Tuning a helical minibinder against a Lysobacter lumazine-binding family protein

How do you get a small helical protein to grip a surface where charged groups, hydroxyls, exposed backbone and nonpolar patches sit side by side? Covering a polar group costs it its water, so the binder has to offer a partner in return while still fitting the greasy parts nearby. That was the problem posed by this site on a lumazine-binding family protein from Lysobacter, whose sequence here may represent just one domain.

Target sequence: MLASALVLLLPWCGAAAQAQAAPSPEANKLVPTASAEDYAAVRKVLDRYIEAGRQGKSELMRTAFLPQATIHGLAPDGSLSGGPIRSLFDYIDSAPAAKQLQAQIVSIEIVGSVAQVRVESDHWNGARYSDLFQLLKVGGEWKILSKIYHTH

Starting binder, 90 residues: MRRLTADERHRQREIEPTARVFAKSFRKLRRRVERDDPERIGEVASFMRDFLAQARKSLDPDSEAGRAVAAALEEAERVFAALERRARRE

Backbone model:
């Protein structure tokens, strides 16, 4: 019985094929590339967030977020602050319009149906924020699931 | 108090009117949440306290805006005390 012939084939396959090769075409097909349309759509979602802050009206940002969305950051004493996204809406509606707001979308990273965006904001009614957003493409639309913030 | 730089004075002029409005609106926000979503009042008070505490760091405590923020923080602490009393009874 020549079961040993199968064993002799393993050294040739194992050493050459998988550990050091360039990514296969099949691996590339598992990671869809983002389109210019996807980047533009994600940017528009964040523009709604920014404009709501500029006008002090949470109604302008509500459709940018999933109902399940959350906001979190650290309080000045280092404890966790935040919860459901309605806390952000309540904050925006309780503050005046941030007429001097200077906000920049610094990066947009998209992998298939997920995205991450960094926004740097200054003069938000005197405050300086750094925000990280995570988004999902649900039913063909990009929506924010999570905002994590740092207050400077 | 030390002399502020020109940039620091500019920021303070920006934040003072905002802080006054924000401090005044806290009571209205609290009442709205108590009416519509009473289980969230602790979360809302904590979140607002954090923002008010950050505003206070940028303000002269003896200014009108600084006093308004301090009063709003006291209101937030009253909310927490009431929630603690309610929780102990349950």
């Amino acid at each position: 019985m020549l079961a040993s012939a199968l064993v002799l084939l393993l050294p040739w396959c194992g050493a050459a094929a998988q550990a050091q090769a360039a990514p296969s075409p099949e691996a590339n097909k598992l990671v869809p590339t983002a389109s210019a349309e996807d980047y533009a759509a994600v940017r528009k979602v964040l523009d709604r967030y920014i404009e709501a802050g500029r006008q002090g009206k949470s109604e302008l940002m509500r459709t940018a977020f999933l109902p399940q969305a959350t906001i979190h950051g650290l309080a000045p004493d280092g404890s966790l602050s935040g919860g459901p996204i309605r806390s952000l809406f309540d904050y925006i509606d309780s503050a005046p319009a941030a007429k001097q707001l200077q906000a920049q979308i610094v990066s947009i990273e998209i992998v298939g149906s997920v995205a991450q965006v960094r926004v740097e904001s200054d003069h938000w009614n005197g405050a300086r924020y750094s925000d990280l957003f995570q988004l999902l493409k649900v039913g063909g639309e990009w929506k924010i699931l999570s905002k994590i913030y740092h207050t400077h | 108090m030390r002399r502020l730089t020109a940039d620091e004075r500019h920021r303070q002029r920006e934040i003072e009117p905002t802080a006054r409005v924000f401090a005044k609106s806290f009571r209205k926000l609290r009442r709205r949440v108590e009416r519509d979503d009473p289980e969230r009042i602790g979360e809302v008070a904590s979140f607002m306290r954090d923002f008010l505490a950050q505003a206070r760091k940028s303000l002269d405590p003896d200014s009108e805006a600084g006093r308004a923020v301090a009063a709003a923080l006291e209101e937030a602490e009253r909310v927490f005390a009431a929630l603690e009393r309610r929780a102990r009874r349950e």

Every structure and every effect on binding described here was computed, and none was measured.

The binder's first helix ran from the target's Asp122 to Gly126 stretch, past Pro96, and along the target helix bearing Asp90, Tyr91 and Ser94. Its second helix crossed from Arg86 and Ser87 toward Ser81, Pro76 and the neighbouring strands. Below, residues numbered 71 and up belong to the target, and lower numbers to the binder. Each mutant was built on, and compared with, the best design so far, which I call the incumbent.

1. Ser25 to Gln with Arg40 to His left predicted binding about where it was. In the first helix, Ser25 had hydrogen bonded to the backbone of the target's Ser94, whereas Gln only rested against that residue. In the second, Arg40 had made a salt bridge with Asp90 and a hydrogen bond to Ser87, but sat close to the like-charged Arg86. His gave up those bonds and hydrogen bonded to Arg86 instead. Losses and gains may have cancelled, and the starting design stayed.

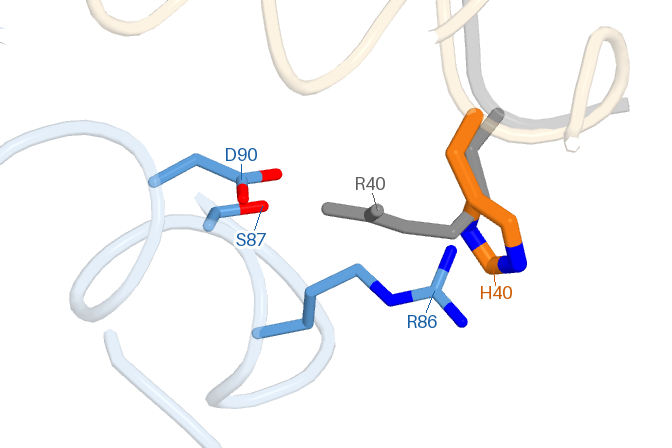
Arg40 to His beside the target's Arg86, Ser87 and Asp90, with the old side chain gray, the new one orange and target residues blue. These views use one predicted model apiece and draw its polar contacts as dashes; the text follows the consensus of the predictions, so the two can differ.

2. Ile15 to Lys with Val21 to Met was also predicted to bind about as tightly as the incumbent. Both positions lay in the first helix. Lys leaned on the target's Gly126 as Ile had, while the longer Met kept Pro96 and also reached Ala95. Elsewhere, the binder's Arg32 lost its salt bridge with Asp90. With no net benefit, neither swap was kept.

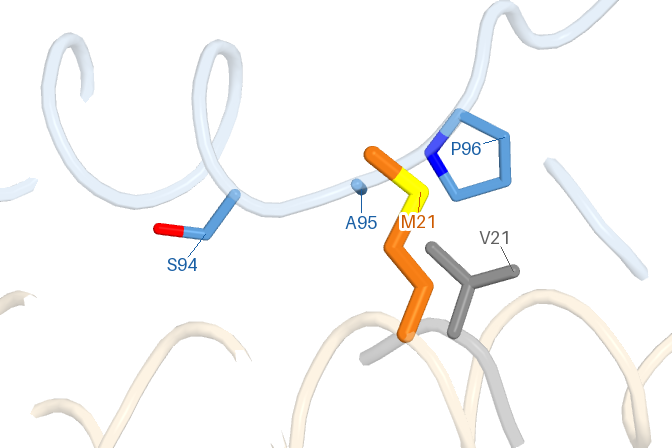
Val21 to Met, shown with the target's Ser94, Ala95 and Pro96.

3. With Pro17 to Glu and Asp36 to Glu, the binder was predicted to bind much more tightly. The contacts hardly explained it. Neither original residue had touched the target steadily, Glu17 only grazed Pro96, and Glu36, in the connecting loop, still had no steady partner. Elsewhere Arg11 settled against Gly126 and Lys57 against Pro76, while Arg32 lost its bridge to Asp90. Proline lacks the backbone NH that a helix needs, so removing it may have steadied the first helix, although the swaps were not separated. This became the incumbent.

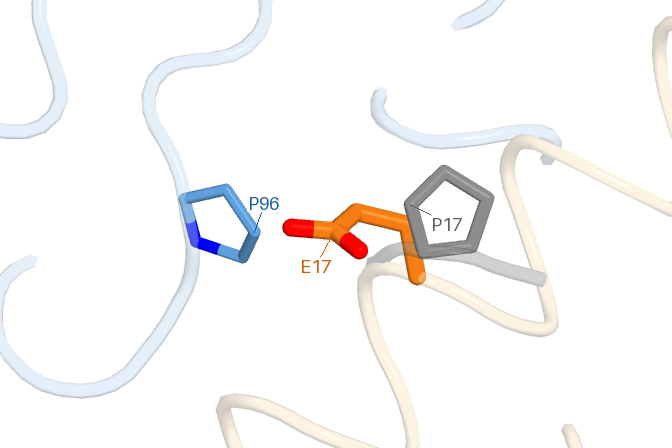
Pro17 to Glu, shown with the target's Pro96.

4. Arg11 to Met, on its own, was predicted to bind more weakly. Near the start of the first helix, Arg11 had formed a salt bridge with the target's Asp122, hydrogen bonded to the Gly126 backbone and lain against His123 and Gly126. Met preserved the packing but could supply neither polar interaction. The binder's Glu14 picked up a bond to Gly126 while losing its packing on His123. Arginine's charged tip apparently mattered beyond its bulk, and Arg11 stayed.

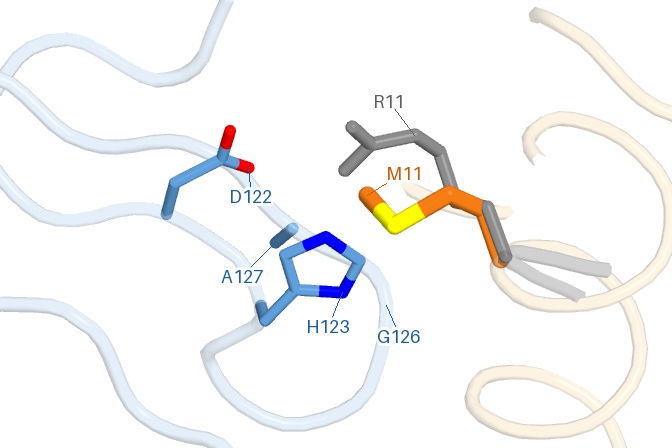
Arg11 to Met, shown with the target's Asp122, His123, Gly126 and Ala127.

5. Pairing Arg11 to Ile with Phe47 to His gave a mutant predicted to bind far more weakly. Like Met, Ile kept the packing at position 11 and lost the polar bonds. In the second helix, Phe47 had covered the target's Ile71, Gly82 and Ser87. His hydrogen bonded to Ser87 and the Gly82 backbone but no longer reached Ile71. Trading hydrophobic cover for polar bonds may have added to the damage, though its share was not isolated. Both swaps were dropped.

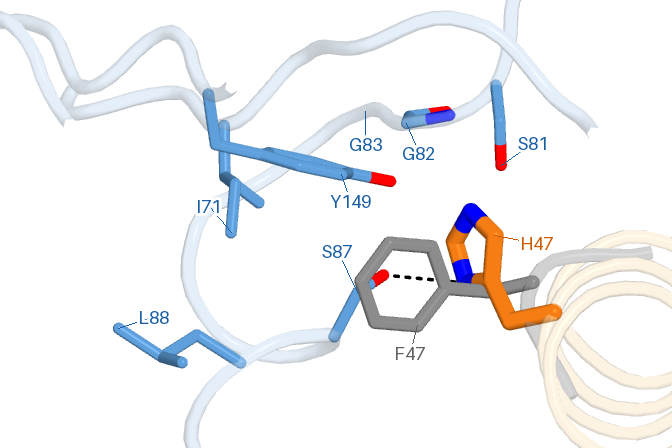
Phe47 to His among target residues including Ile71, Gly82, Ser87 and Tyr149.

6. Asp7 to Glu made no real difference to predicted binding. Asp7, early in the first helix, had only brushed the target's His123, and the extra methylene let Glu hydrogen bond to it. A bond at an exposed edge competes with water, which may be why it bought so little. The incumbent kept Asp7.

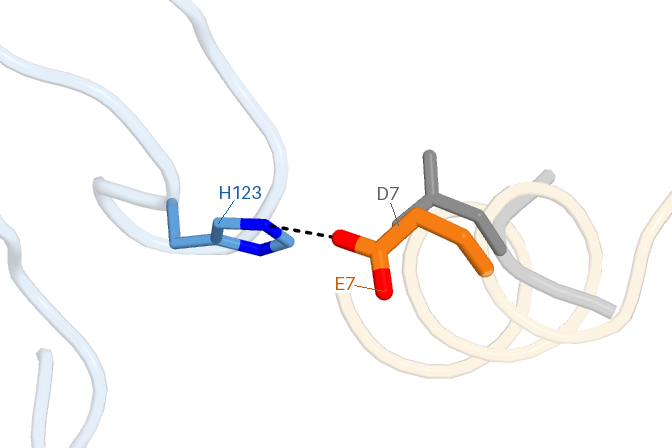
Asp7 to Glu next to the target's His123.

7. His10 to Gln together with Glu43 to Gln was predicted to bind far more tightly. His10 had made only glancing contact with the target's Gln100 and His123, whereas Gln10 sat against His123. In the second helix, Gln43 kept the hydrogen bond to Ser87 and exchanged packing on Pro84 for a bond to the Gly82 backbone. An amide can donate as well as accept hydrogen bonds, which plausibly suited this uncharged patch. Elsewhere, Glu14 bonded to the Gly126 backbone, Gln54 bonded to the Leu74 backbone, and Arg32 regained Asp90. The credit belonged to the pair, and both swaps entered the incumbent.

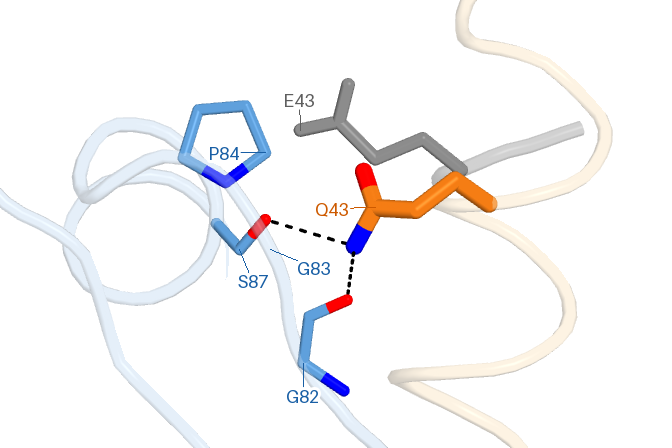
Glu43 to Gln, shown with the target's Gly82, Gly83, Pro84 and Ser87.

8. For Phe22 to Ile with Asp50 to Glu, the prediction was much weaker binding. The first helix's Phe22 had lain across the target's Tyr91, Ser94 and Ala95, but the smaller Ile scarcely reached Ser94 and Pro96. In the second helix, Glu50 abandoned Asp50's contacts with Ala75 and Ser81 and hydrogen bonded to Tyr149 and Thr151. The whole binder shifted, with Phe26 taking over Phe22's patch and Arg11 losing its bridge to Asp122. Either swap could have caused the move, and neither was retained.

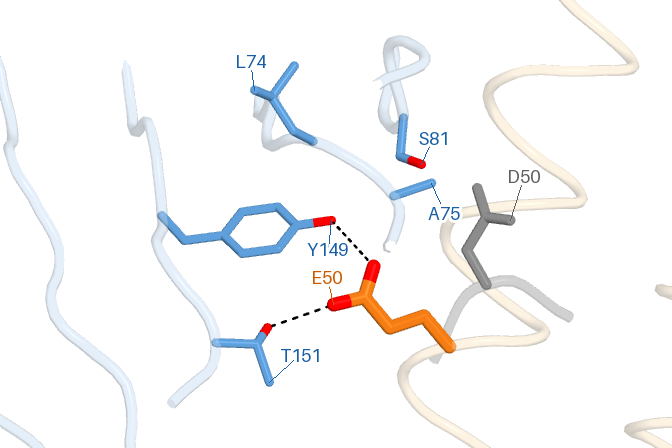
Asp50 to Glu among target residues including Ala75, Ser81, Tyr149 and Thr151.

9. The single swap Glu14 to Lys was predicted to bind much more weakly. From the first helix, Glu14 had nestled among the target's Gln100, His123, Asn125 and Gly126, hydrogen bonding to His123 and the Gly126 backbone. Lys retained only contact with Asn125, and the binder's Asp7 and Arg11 also lost contacts with His123. This spot seemed to want a hydrogen bond acceptor, which a lysine's ammonium group cannot be. Glu14 stayed.

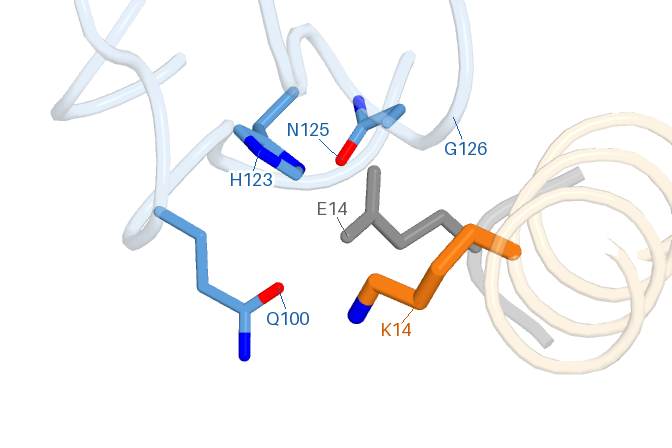
Glu14 to Lys, shown with the target's Gln100, His123, Asn125 and Gly126.

10. Glu14 to Arg combined with Phe47 to His was predicted to bind far more weakly. The mutant could not be placed reliably on the target, so there were no new contacts to interpret. It had given up both the carboxylate beside His123 and the phenyl ring over Ile71. The result agreed with the earlier losses involving these positions without apportioning blame, and the incumbent stood.

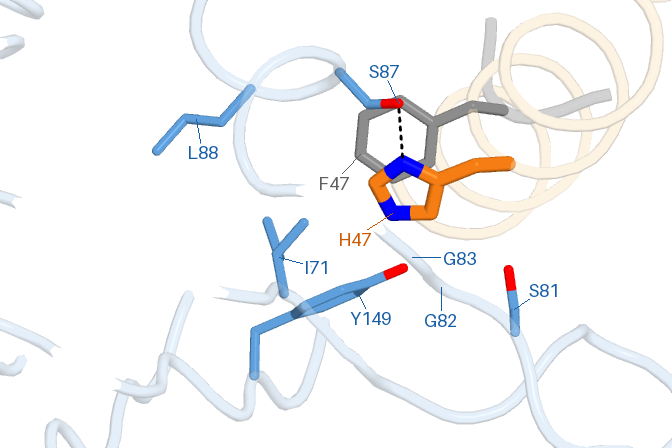
Phe47 to His, shown with target residues including Ile71, Gly82, Ser87 and Tyr149.

11. Phe22 to Lys with Leu29 to Gln, both in the first helix, also came out predicted to bind much more weakly. Lys22 still lay along the target's Tyr91, Ser94 and Ala95, and even added hydrogen bonds to Ser94 and the Tyr91 backbone. Gln29 only skimmed Asp90, where Leu had packed, and Ser25 lost its hold on Ser94. A flexible, charged chain was probably a poor substitute for a flat ring, although Gln29 may have contributed. Neither swap survived.

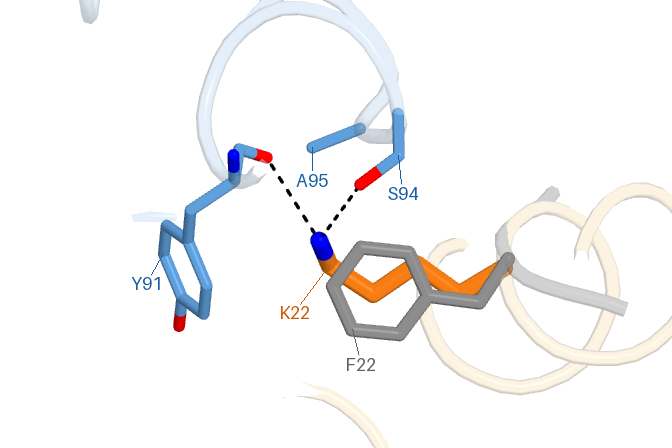
Phe22 to Lys, shown with the target's Tyr91, Ser94 and Ala95.

12. Glu14 to Lys with Gln43 to Ala was predicted to bind far more weakly. Lys14 again touched only the target's Asn125. Ala43 could not make Gln's hydrogen bonds to Gly82 and Ser87, though the binder's Ser46 found new ones to Ser81 and Gly82. Since Lys14 alone had already caused a large predicted loss, this said little about position 43. The incumbent was unchanged.

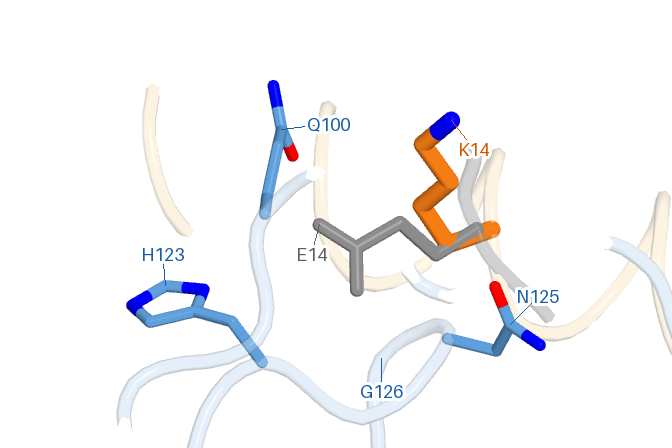
Glu14 to Lys in this double mutant, with the target's Gln100, His123, Asn125 and Gly126.

13. Arg11 to His was predicted to bind more weakly. His kept the packing on the target's His123 and Gly126, but offered Asp122 a hydrogen bond in place of a salt bridge. The binder's Asp7 now sat near that like-charged Asp122, and Gln43 and Gln54 lost hydrogen bonds farther away. Taken with Met and Ile, the mostly neutral His suggested that this position needed a long, positively charged side chain. Arg11 remained.

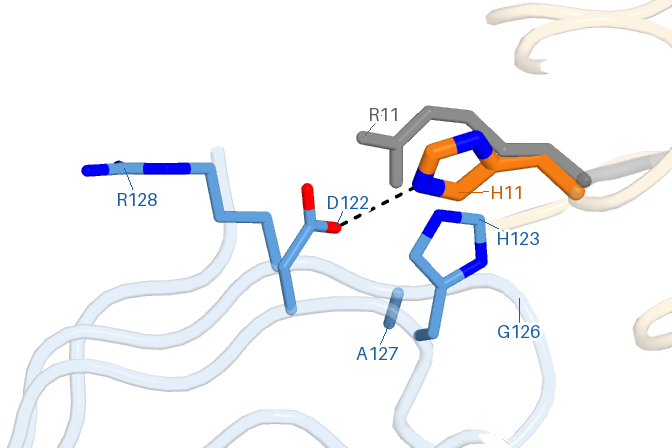
Arg11 to His among target residues including Asp122, His123 and Gly126.

14. Much weaker binding was predicted for Arg32 to Lys with Asp50 to Val. Lys32, late in the first helix, failed to hold Arg's salt bridge with the target's Asp90. Val50 still touched Ala75 but could not hydrogen bond to Ser81, and the binder's Ala53 slipped off Pro76. The Arg32 bridge had vanished earlier without evident harm, which made Val50 the likelier cause, though only by inference. Both were discarded.

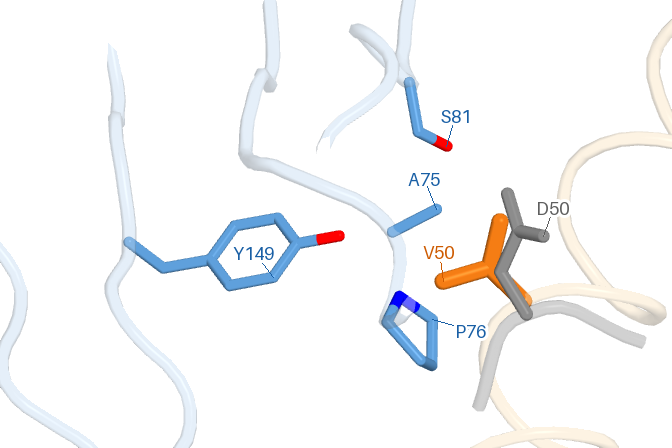
Asp50 to Val, shown with the target's Ala75, Pro76, Ser81 and Tyr149.

15. Arg40 to Leu, alone, was predicted to bind more tightly. It sacrificed the salt bridge with the target's Asp90 and the hydrogen bond to Ser87, but removed a positive charge from beside Arg86. Leu packed against Arg86 and Ser87, and the binder's Val44 closed onto Ser87 and Asp90, while Leu29 and Met48 left Asp90. His had also eased the charge conflict without a net gain, albeit alongside another swap, so nonpolar fit probably mattered as well as relief of repulsion. This became the incumbent.

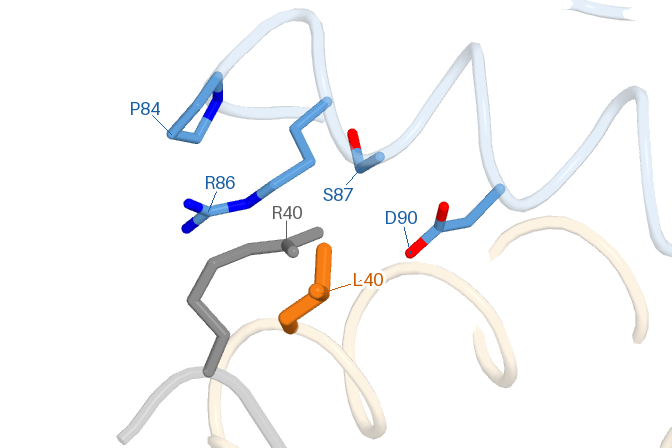
Arg40 to Leu, shown with the target's Pro84, Arg86, Ser87 and Asp90.

16. Ile15 to Leu with Val21 to Ile was predicted to bind neither more tightly nor more weakly to any clear degree. Leu still rested on the target's Gly126, Ile21 kept Pro96 but lost Ala95, and the binder's Thr18 gained a hydrogen bond to the Asn125 backbone. As with Lys and Met before, these positions looked tolerant. The swaps were not kept.

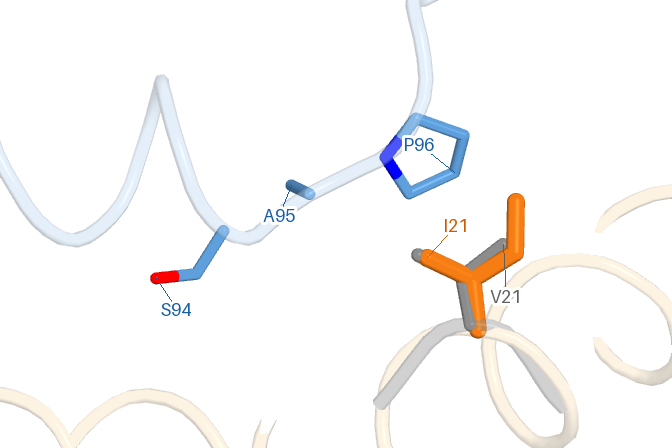
Val21 to Ile, shown with the target's Ser94, Ala95 and Pro96.

17. The mutant carrying Ser25 to Arg and Asp37 to Glu was predicted to bind more weakly. Arg25 kept the bond to the target's Ser94 backbone and added one to that of Asp93. In the loop, however, Glu37 lost the salt bridge Asp had made with Arg86, and Val44 came off Ser87. The lost bridge was the more obvious suspect, but the swaps were not tested apart. The incumbent held.

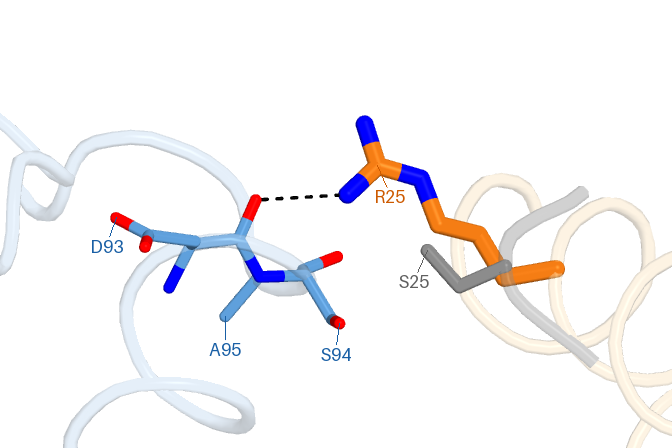
Ser25 to Arg, shown with the target's Asp93, Ser94 and Ala95.

The best design overall was mutant 15, which carried His10 to Gln, Pro17 to Glu, Asp36 to Glu, Arg40 to Leu and Glu43 to Gln. Its interface was modelled with confidence, and it was predicted to bind far more tightly than the starting design.

Final sequence: MRRLTADERQRQREIEETARVFAKSFRKLRRRVEREDPELIGQVASFMRDFLAQARKSLDPDSEAGRAVAAALEEAERVFAALERRARRE

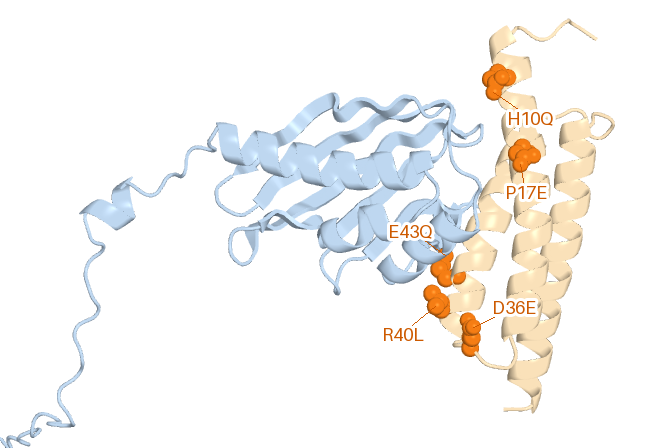
The whole final complex, with the target pale blue, the binder pale orange and side chains that differ from the start as orange spheres.

So what did this target want? The predictions most clearly favored Arg at binder position 11 for the target's Asp122, Glu at 14 for His123 and the Gly126 backbone, and nonpolar Leu at 40 against Arg86 and Ser87. On evidence from paired swaps, they also favored Phe at 22 over Tyr91 and Ala95, Phe at 47 over Ile71, and short carboxylates at 50 for Ser81 and at 37 for Arg86. Gln at 10 and 43 was favored as a pair, as was Glu at 17 and 36, while positions 7, 15 and 21 left room for variation.

The things to avoid, by the same predictions, were a positive charge at 14, a neutral residue at 11, arginine at 40 facing the target's Arg86, and possibly proline within the first helix. Extra hydrogen bonds were no guarantee of tighter predicted binding, especially in mutants that gave up an aromatic ring to make them.